# Changing a nanobody against a putative transcription regulator

The target is a putative transcription regulator protein of an MDR efflux pump cluster from Caballeronia sordidicola.

Target sequence: MTVASPAYIERQGEPANLDDLRQHVAVQYFSNRTGRVKDMNFVVDRISTTVKMQGTLAVNDAETYVMCGVQGAGIIQAPQFMLLPHLRSGTLVEVLPQWKTRPIP

Starting nanobody, numbered sequentially rather than by an antibody scheme: QVQLQESGGGLVQAGGSLRLSCAASGSISRFDALGWYRQAPGKQRELVAVIVRRGDRYADSVKGRFTISRDNAKNTVYLQMDSLRPEDTAVYYCNAYDFSDDAAEYWGQGTQVTVSS

In silico complex, binder last:
């Protein structure tokens, strides 16, 4: 699921569609194993679509990635189980709910 | 390619305990999350418990009764299930998740847990 903090949304607005992401900032995840930044992924009309976003911060740890999102550093994308405490507390909220991520098999 | 195999399921009376094991064919330390899911007949698969790098998380229905753990040296994930209830009856699946590899999730074939009243 794609999420942002309330503080991020207050500063930058909520994206209304995938095109709006060009004007938004992501926290980037950098894989040490592949040497690549992970792109955001969405399923559009049953087709997996990647979106490249700008970001000023890159991290290589999944827990740090989530906490940067909580701190309002950018939009993040992660499985719900990684986000669950923050969804429950309201420190992260879903954005782009009409554009789902790739489902878990 | 890492393969996962569950074991330890069976028939148990309500209030009893079971310990599930998930043996991996390779290192489990590389994964960002290790977890247990379950699927009861006619229901969707649901998260039971997950280990992330910084702690454990549980479904509300099992919190305080189930304990997830891992042994990196044995490449094994465990689920200790105490105070079992008939509603815990399901096929239990082990899962490993690599955040950096969007296309790959690793699932076992499942082990049946049946709790009789």
């Amino acid at each position: 699921m794609t999420v942002a903090s309330p503080a991020y949304i207050e500063r930058q607005g909520e994206p209304a569609n995938l095109d709006d992401l060009r004007q938004h900032v992501a926290v980037q995840y950098f894989s040490n194993r592949t040497g690549r930044v992970k792109d955001m992924n969405f399923v559009v009309d049953r087709i997996s679509t990647t979106v490249k976003m700008q970001g000023t911060l890159a991290v290589n740890d999944a827990e740090t990635y989530v906490m940067c999102g909580v701190q309002g550093a950018g939009i993040i994308q992660a499985p719900q189980f990684m986000l669950l405490p923050h969804l429950r507390s309201g420190t992260l909220v879903e954005v782009l709910p009409q554009w789902k991520t790739r489902p878990i098999p | 390619q890492v393969q996962l195999q569950e074991s330890g399921g069976g028939l148990v009376q309500a209030g009893g305990s079971l310990r599930l094991s998930c043996a991996a064919s390779g290192s489990i330390s590389r994964f960002d999350a290790l977890g247990w899911y379950r699927q009861a007949p006619g229901k969707q698969r649901e998260l039971v418990a997950v280990i992330v790098r910084r702690g454990d998380r549980y479904a509300d229905s099992v919190k305080g009764r189930f304990t997830i753990s891992r042994d990196n040296a044995k490449n094994t994930v465990y689920l200790q299930m105490d105070s079992l209830r008939p509603e815990d009856t399901a096929v239990y699946y082990c899962n490993a998740y690599d955040f950096s590899d969007d296309a790959a999730e690793y699932w076992g074939q499942g082990t049946q847990v049946t709790v009789s009243s």

Every structure and effect described here comes from computational prediction, not measurement.

## D to G at position 32, F to Y at position 99

The binder's D32, in CDR1, grazes target A62. Its F99, in CDR3, nestles among target Y29, K38, A62, Y65, A78, P79 and M82. What happens when one loses its side chain and the other gains a hydroxyl?

Predicted binding is weaker, and the variant has no reliable pose. A hydroxyl may suit that largely nonpolar pocket poorly, but glycine could also loosen CDR1.

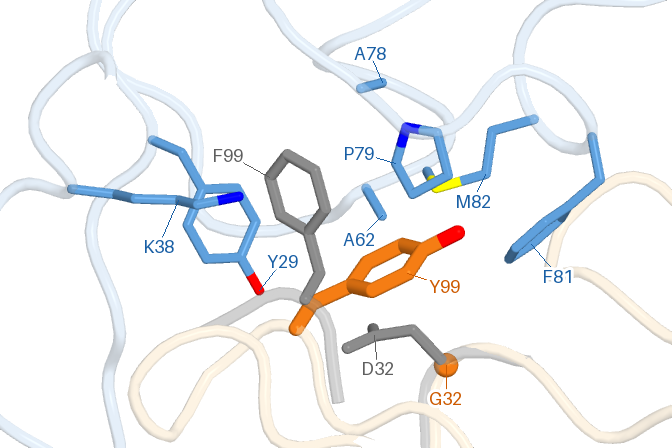
F to Y at position 99 and D to G at position 32, overlaid on the earlier pose near target Y29, A62 and M82, with old side chains gray, new ones orange and target residues blue. Each close-up shows one of several predicted models, with close polar atoms joined by dashes; some don't hold up in repeat predictions, and the text doesn't count them.

## D to N at position 32, F to L at position 99, D to E at position 101, D to G at position 102

Alongside D32 and F99, binder D101 brushes target R33, and D102 forms a salt bridge with target K38. How do these replacements fare together?

This is expected to be a much weaker binder, and its placement is uncertain. Losing the aromatic ring or the salt bridge could each contribute.

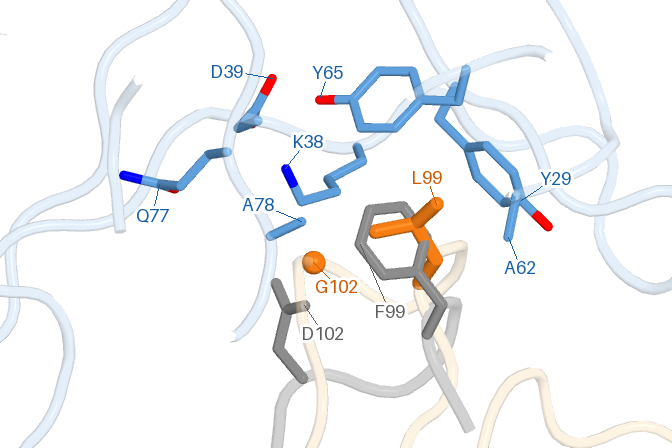
F to L at position 99 and D to G at position 102, with target Y29, K38 and Y65.

## A to Y at position 33, V to R at position 52, Y to D at position 58, E to S at position 105

Binder A33 and V52 rest against target F81, while Y58 and E105 only skim target R88 and I104, respectively. What comes of bulkier side chains at the first pair and smaller ones at the second?

Predicted binding is stronger, and this variant becomes the working design. Y33 covers target F81 and M82, R52 forms a salt bridge with target E63, D58 meets target P85, and S105 stays peripheral. Binder R57 loses its hold on target F81, M82 and P85. The new charge pair may help, though no replacement can take sole credit.

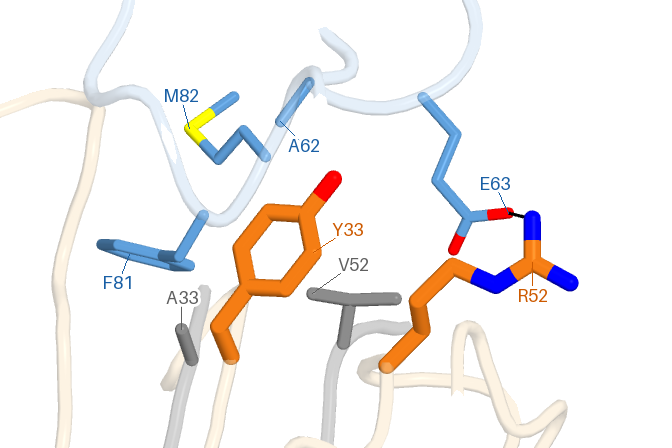
A to Y at position 33 and V to R at position 52, with target E63, F81 and M82.

## D to L at position 98

Binder D98 makes a salt bridge with target R33. What does a nonpolar side chain do here?

The replacement is computed to be favorable and is carried forward. L98 itself hardly reaches R33, but binder D101 gains a hydrogen bond to target T34 and a salt bridge with R36. The backbone hydrogen bond of binder F99 moves from target K38 to Y29. The benefit probably comes from CDR3 settling differently.

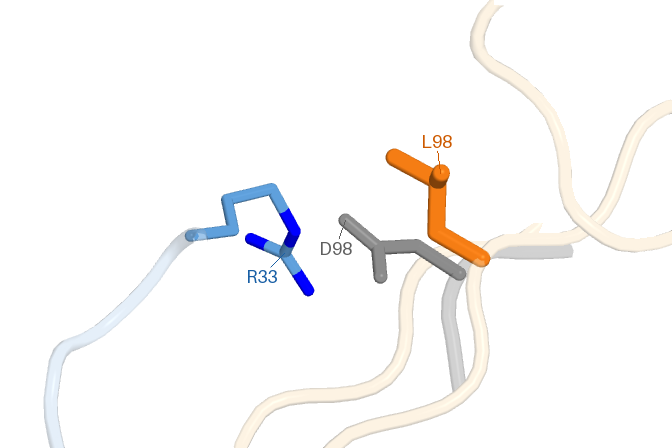
D to L at position 98, beside target R33.

## Y to F at position 33, F to H at position 99

Binder Y33 lies against target F81 and M82, and F99 fills its pocket. Are these rings interchangeable with their relatives?

Predicted binding is far weaker. F33 keeps the same partners, but H99 loses target A62, Y65 and P79, and binder R52 loses its salt bridge. The smaller, more polar histidine is the likelier cause, though it is not tested alone.

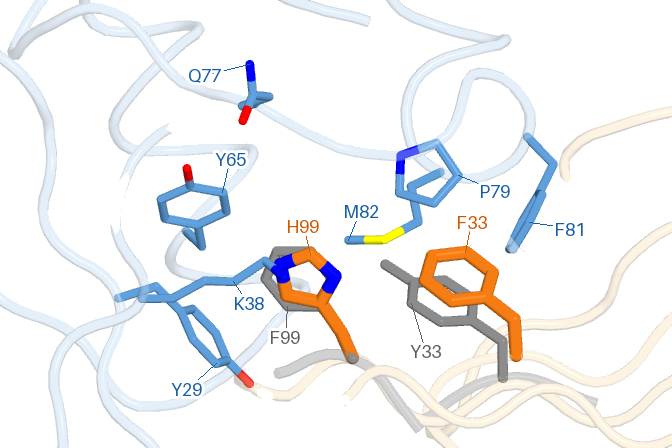
F to H at position 99 and Y to F at position 33, with target Y29, Y65, F81 and M82.

## D to N at position 32, D to E at position 58, L to S at position 98, S to T at position 105

In the working design, binder D32 contacts target A62, D58 meets P85, L98 grazes R33, and S105 touches P105. How much do these positions matter?

Together the replacements are computed to be strongly unfavorable. N32 and E58 make only slight contact, S98 makes none that lasts, and T105 shifts to target I104. Small losses may add up, despite a new salt bridge from binder R53 to target D61.

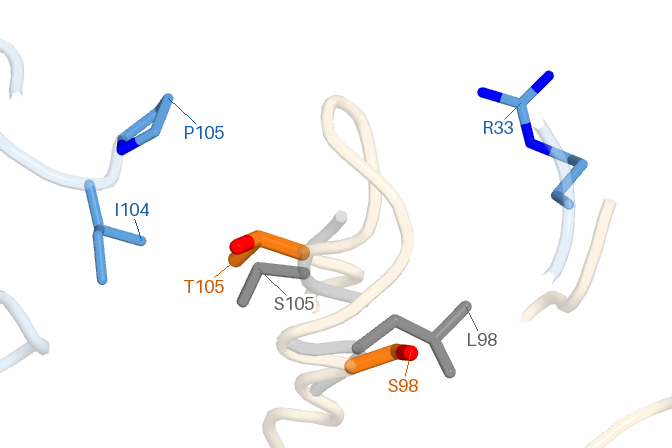
S to T at position 105 and L to S at position 98, with target R33, I104 and P105.

## L to S at position 98, F to Y at position 99, D to N at position 101, D to G at position 102

Binder L98 skims target R33 and F99 occupies the pocket. D101 engages target T34, R36 and K38, while D102 makes a backbone hydrogen bond to R33. What follows from reworking this stretch of CDR3?

The variant is expected to be a far weaker binder. Y99 stays in the pocket and adds a hydrogen bond to the backbone of target Q77. However, N101 loses the salt bridge to R36, and S98 and G102 have no steady partners. Removing acids beside a basic target loop is a plausible cost.

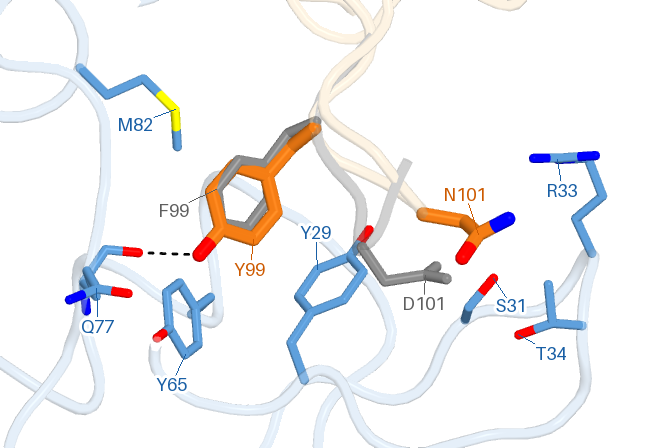
F to Y at position 99 and D to N at position 101, with target Y29, R33, T34 and Q77.

## Y to M at position 97

Binder Y97, in CDR3, lies against target P79 and F81. Can a flexible nonpolar chain do the same job?

Predicted binding is much weaker, and no dependable pose emerges. A flat, rigid ring probably fits against proline and phenylalanine in a way methionine cannot.

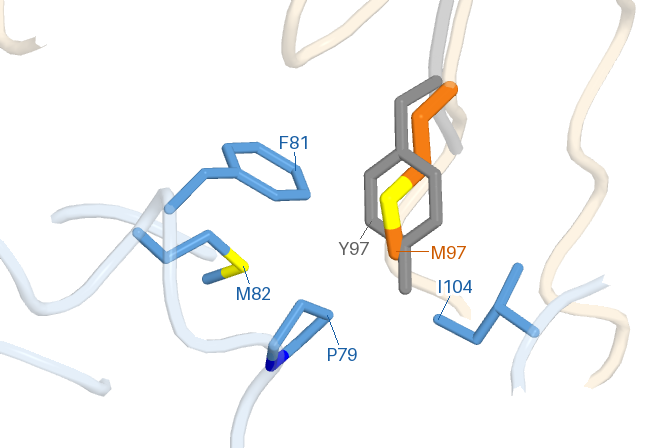
Y to M at position 97, near target P79 and F81.

## Y to A at position 33

Binder Y33 spans target F81 and M82. What happens on returning to alanine?

Predicted binding is essentially unchanged, and the working design keeps Y33. A33 still touches F81, while binder D32 and R52 pick up M82. R52 also trades its salt bridge with target E63 for a hydrogen bond to the F81 backbone. Neighbors appear to compensate for the missing ring.

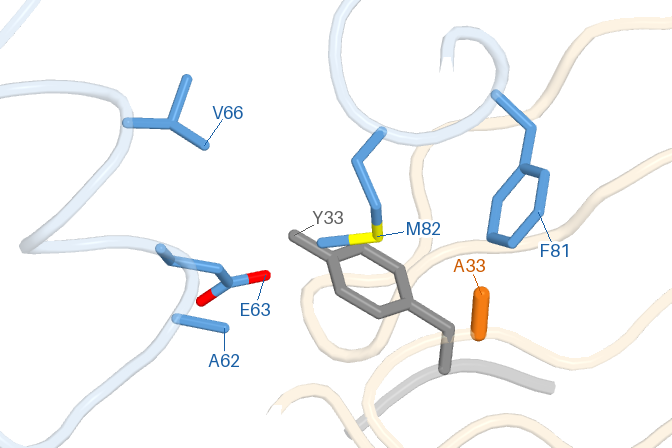
Y to A at position 33, with target E63, F81 and M82.

## Y to W at position 97

Binder Y97 still leans on target P79 and F81. How does a larger ring fare?

Tryptophan is computed to be very unfavorable. It keeps both partners and reaches target I104, but binder V50 loses target F81, and binder D101 loses its salt bridge with R36. The extra bulk may displace the rest of the interface. Since methionine is also disfavored, shape seems to matter more than hydrophobicity alone.

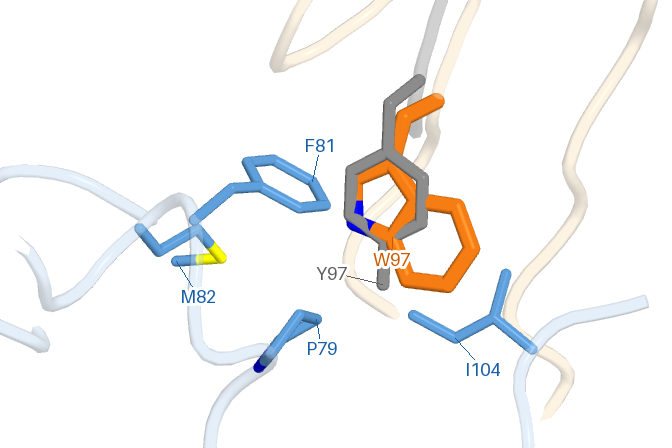
Y to W at position 97, with target P79, F81 and I104.

## V to W at position 50, R to S at position 54

In CDR2, binder V50 touches target F81, and R54 forms salt bridges with target D61 and E63. What results from enlarging one and shrinking the other?

This variant is expected to be a stronger binder and becomes the working design. W50 hydrogen-bonds to the F81 backbone and rests on target P85. S54 hydrogen-bonds to E63, and binder D58 gains a salt bridge with target R88. These gains may outweigh the lost charge pairs, although the two replacements are not separated here.

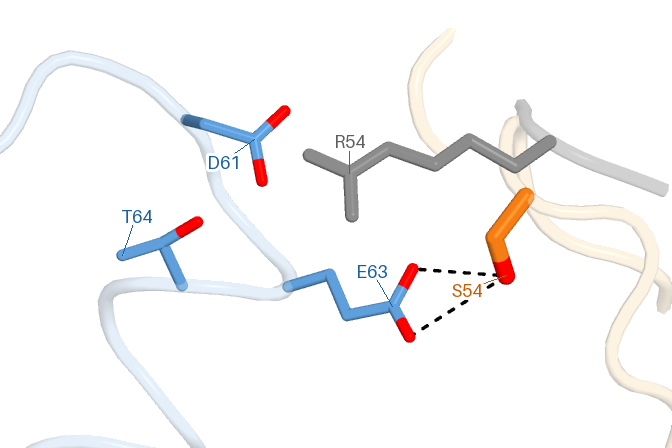
R to S at position 54, with target D61, E63 and T64.

## W to Y at position 50, D to G at position 58, Y to A at position 97, S to T at position 100

Binder W50 holds target F81 and P85, D58 pairs with R88, Y97 covers P79 and F81, and S100 hydrogen-bonds to R33. How does the interface respond when all four change?

Predicted binding is far weaker, with no trustworthy placement. Given the other variants at position 97, losing that tyrosine is a likely contributor.

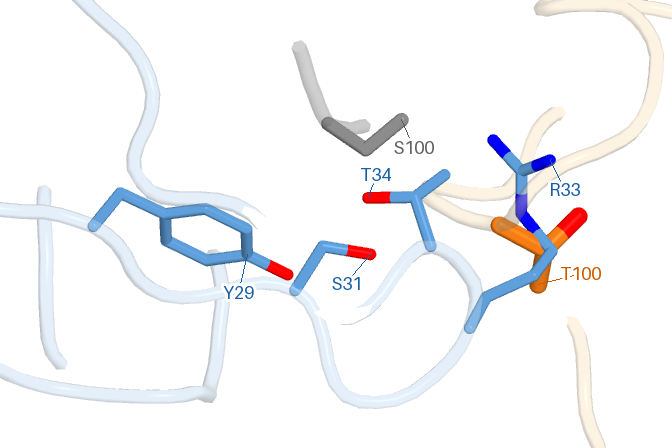
S to T at position 100, overlaid on the earlier pose near target S31, R33 and T34.

## W to M at position 50

Binder W50 offers a ring to target P85 and a hydrogen bond to the F81 backbone. Will methionine serve?

The replacement is computed to be unfavorable. M50 touches F81 but provides neither interaction, and binder D58 loses its salt bridge with target R88. Tryptophan's broad surface and ring NH both seem useful.

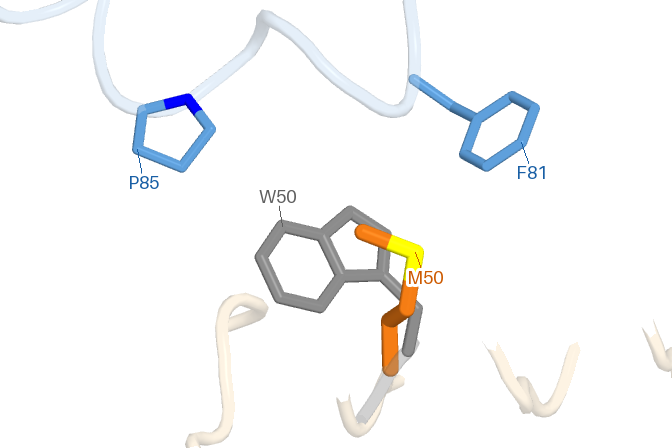
W to M at position 50, with target F81 and P85.

## Y to R at position 33, D to A at position 58, F to Y at position 99, S to V at position 105

Binder Y33 covers target F81 and M82, D58 pairs with R88, F99 sits in its pocket, and S105 brushes P105. Where does this combination lead?

A much weaker binder is expected, and its pose is unresolved. A charge beside nonpolar residues, the removed acid and the added hydroxyl are all possible causes.

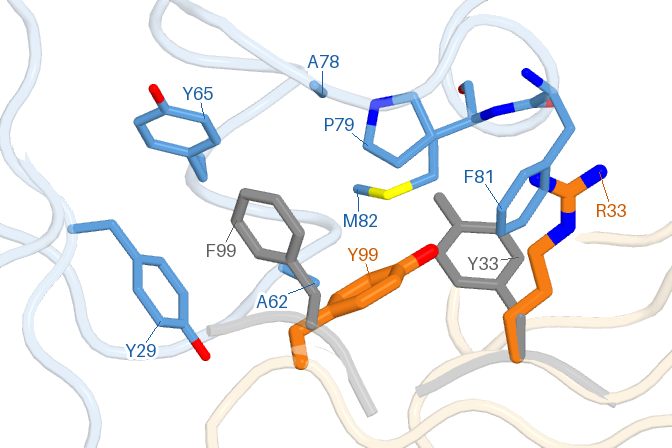
F to Y at position 99 and Y to R at position 33, overlaid on the earlier pose near target Y29, F81 and M82.

## Y to A at position 33, R to T at position 52

Binder Y33 contacts target F81 and M82, and R52 forms a salt bridge with target E63. What if both shrink?

Predicted binding is much weaker. A33 retains only F81, and T52 reaches E63 with a neutral hydrogen bond. Alanine was tolerated in an earlier design where R52 moved onto M82, and threonine is probably too short to compensate that way.

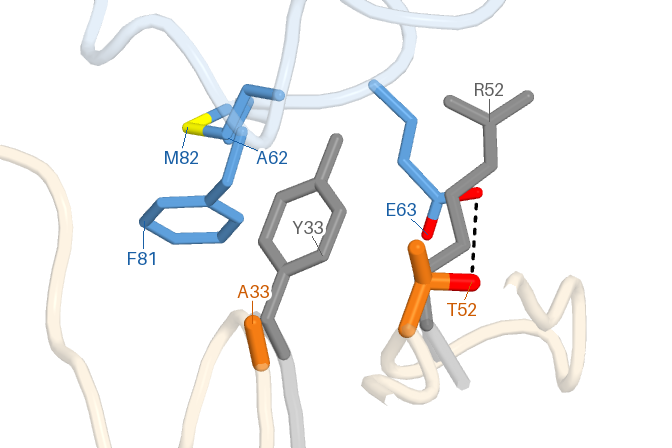
Y to A at position 33 and R to T at position 52, with target E63, F81 and M82.

## R to Q at position 52, L to K at position 98

Binder R52 pairs with target E63, and L98 now lies against target R33. What happens when one position loses a positive charge and the other gains one?

The pair is computed to be unfavorable. Q52 touches E63 without a salt bridge, K98 finds no steady partner, and binder S100 and D102 lose their hydrogen bonds to R33. Repulsion between lysine and R33 may add to the cost of the lost charge pair.

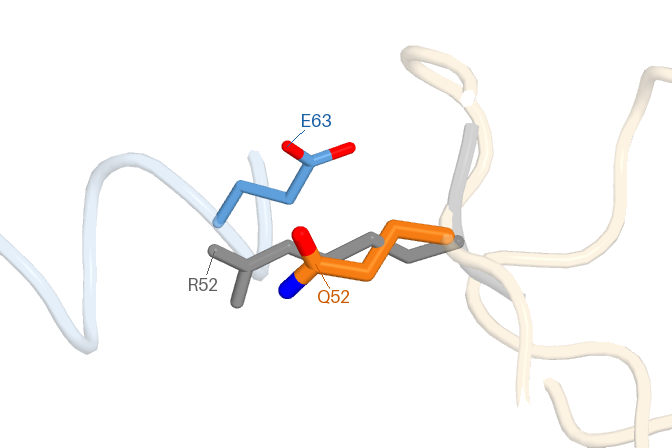
R to Q at position 52, beside target E63.

## What the predictions favor

The best design overall carries A to Y at position 33, V to W at position 50, V to R at position 52, R to S at position 54, Y to D at position 58, D to L at position 98 and E to S at position 105. Its modelled interface is confident, and its predicted binding is far stronger than at the start.

Final sequence: QVQLQESGGGLVQAGGSLRLSCAASGSISRFDYLGWYRQAPGKQRELVAWIRRSGDRDADSVKGRFTISRDNAKNTVYLQMDSLRPEDTAVYYCNAYLFSDDAASYWGQGTQVTVSS

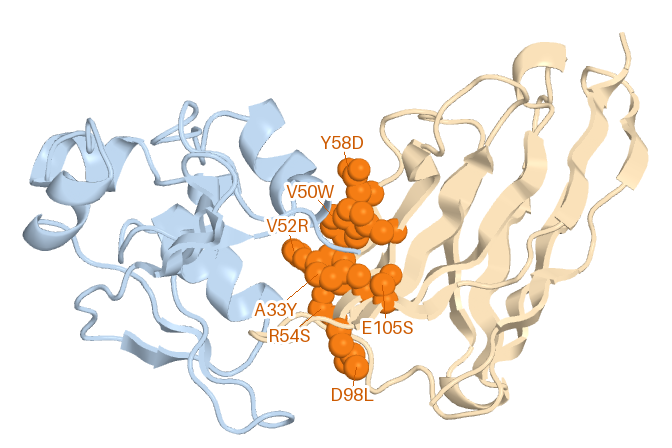
The final complex, with the target pale blue, the binder pale orange and side chains that differ from the start as orange spheres.

The predictions favor well-fitted aromatic side chains on the target's nonpolar surface: binder Y97 against P79 and F81, W50 against P85 and the F81 backbone, and F99 in the pocket lined by Y29, Y65 and M82. Every variant changing F99 fares worse, though each also carries other replacements. Position 33 can accept alanine, at least with R52 nearby.

Around this core, the favored design matches charges, with binder R52 facing target E63, D58 and D60 facing R88, and D101 facing R36. Salt bridges are not always worth keeping, since leucine is preferred to aspartate at position 98. The predictions argue against replacing Y97 with methionine or tryptophan, or W50 with methionine. More tentatively, they disfavor shortening R52, placing serine or lysine at position 98, and stripping the acids from binder positions 101 and 102.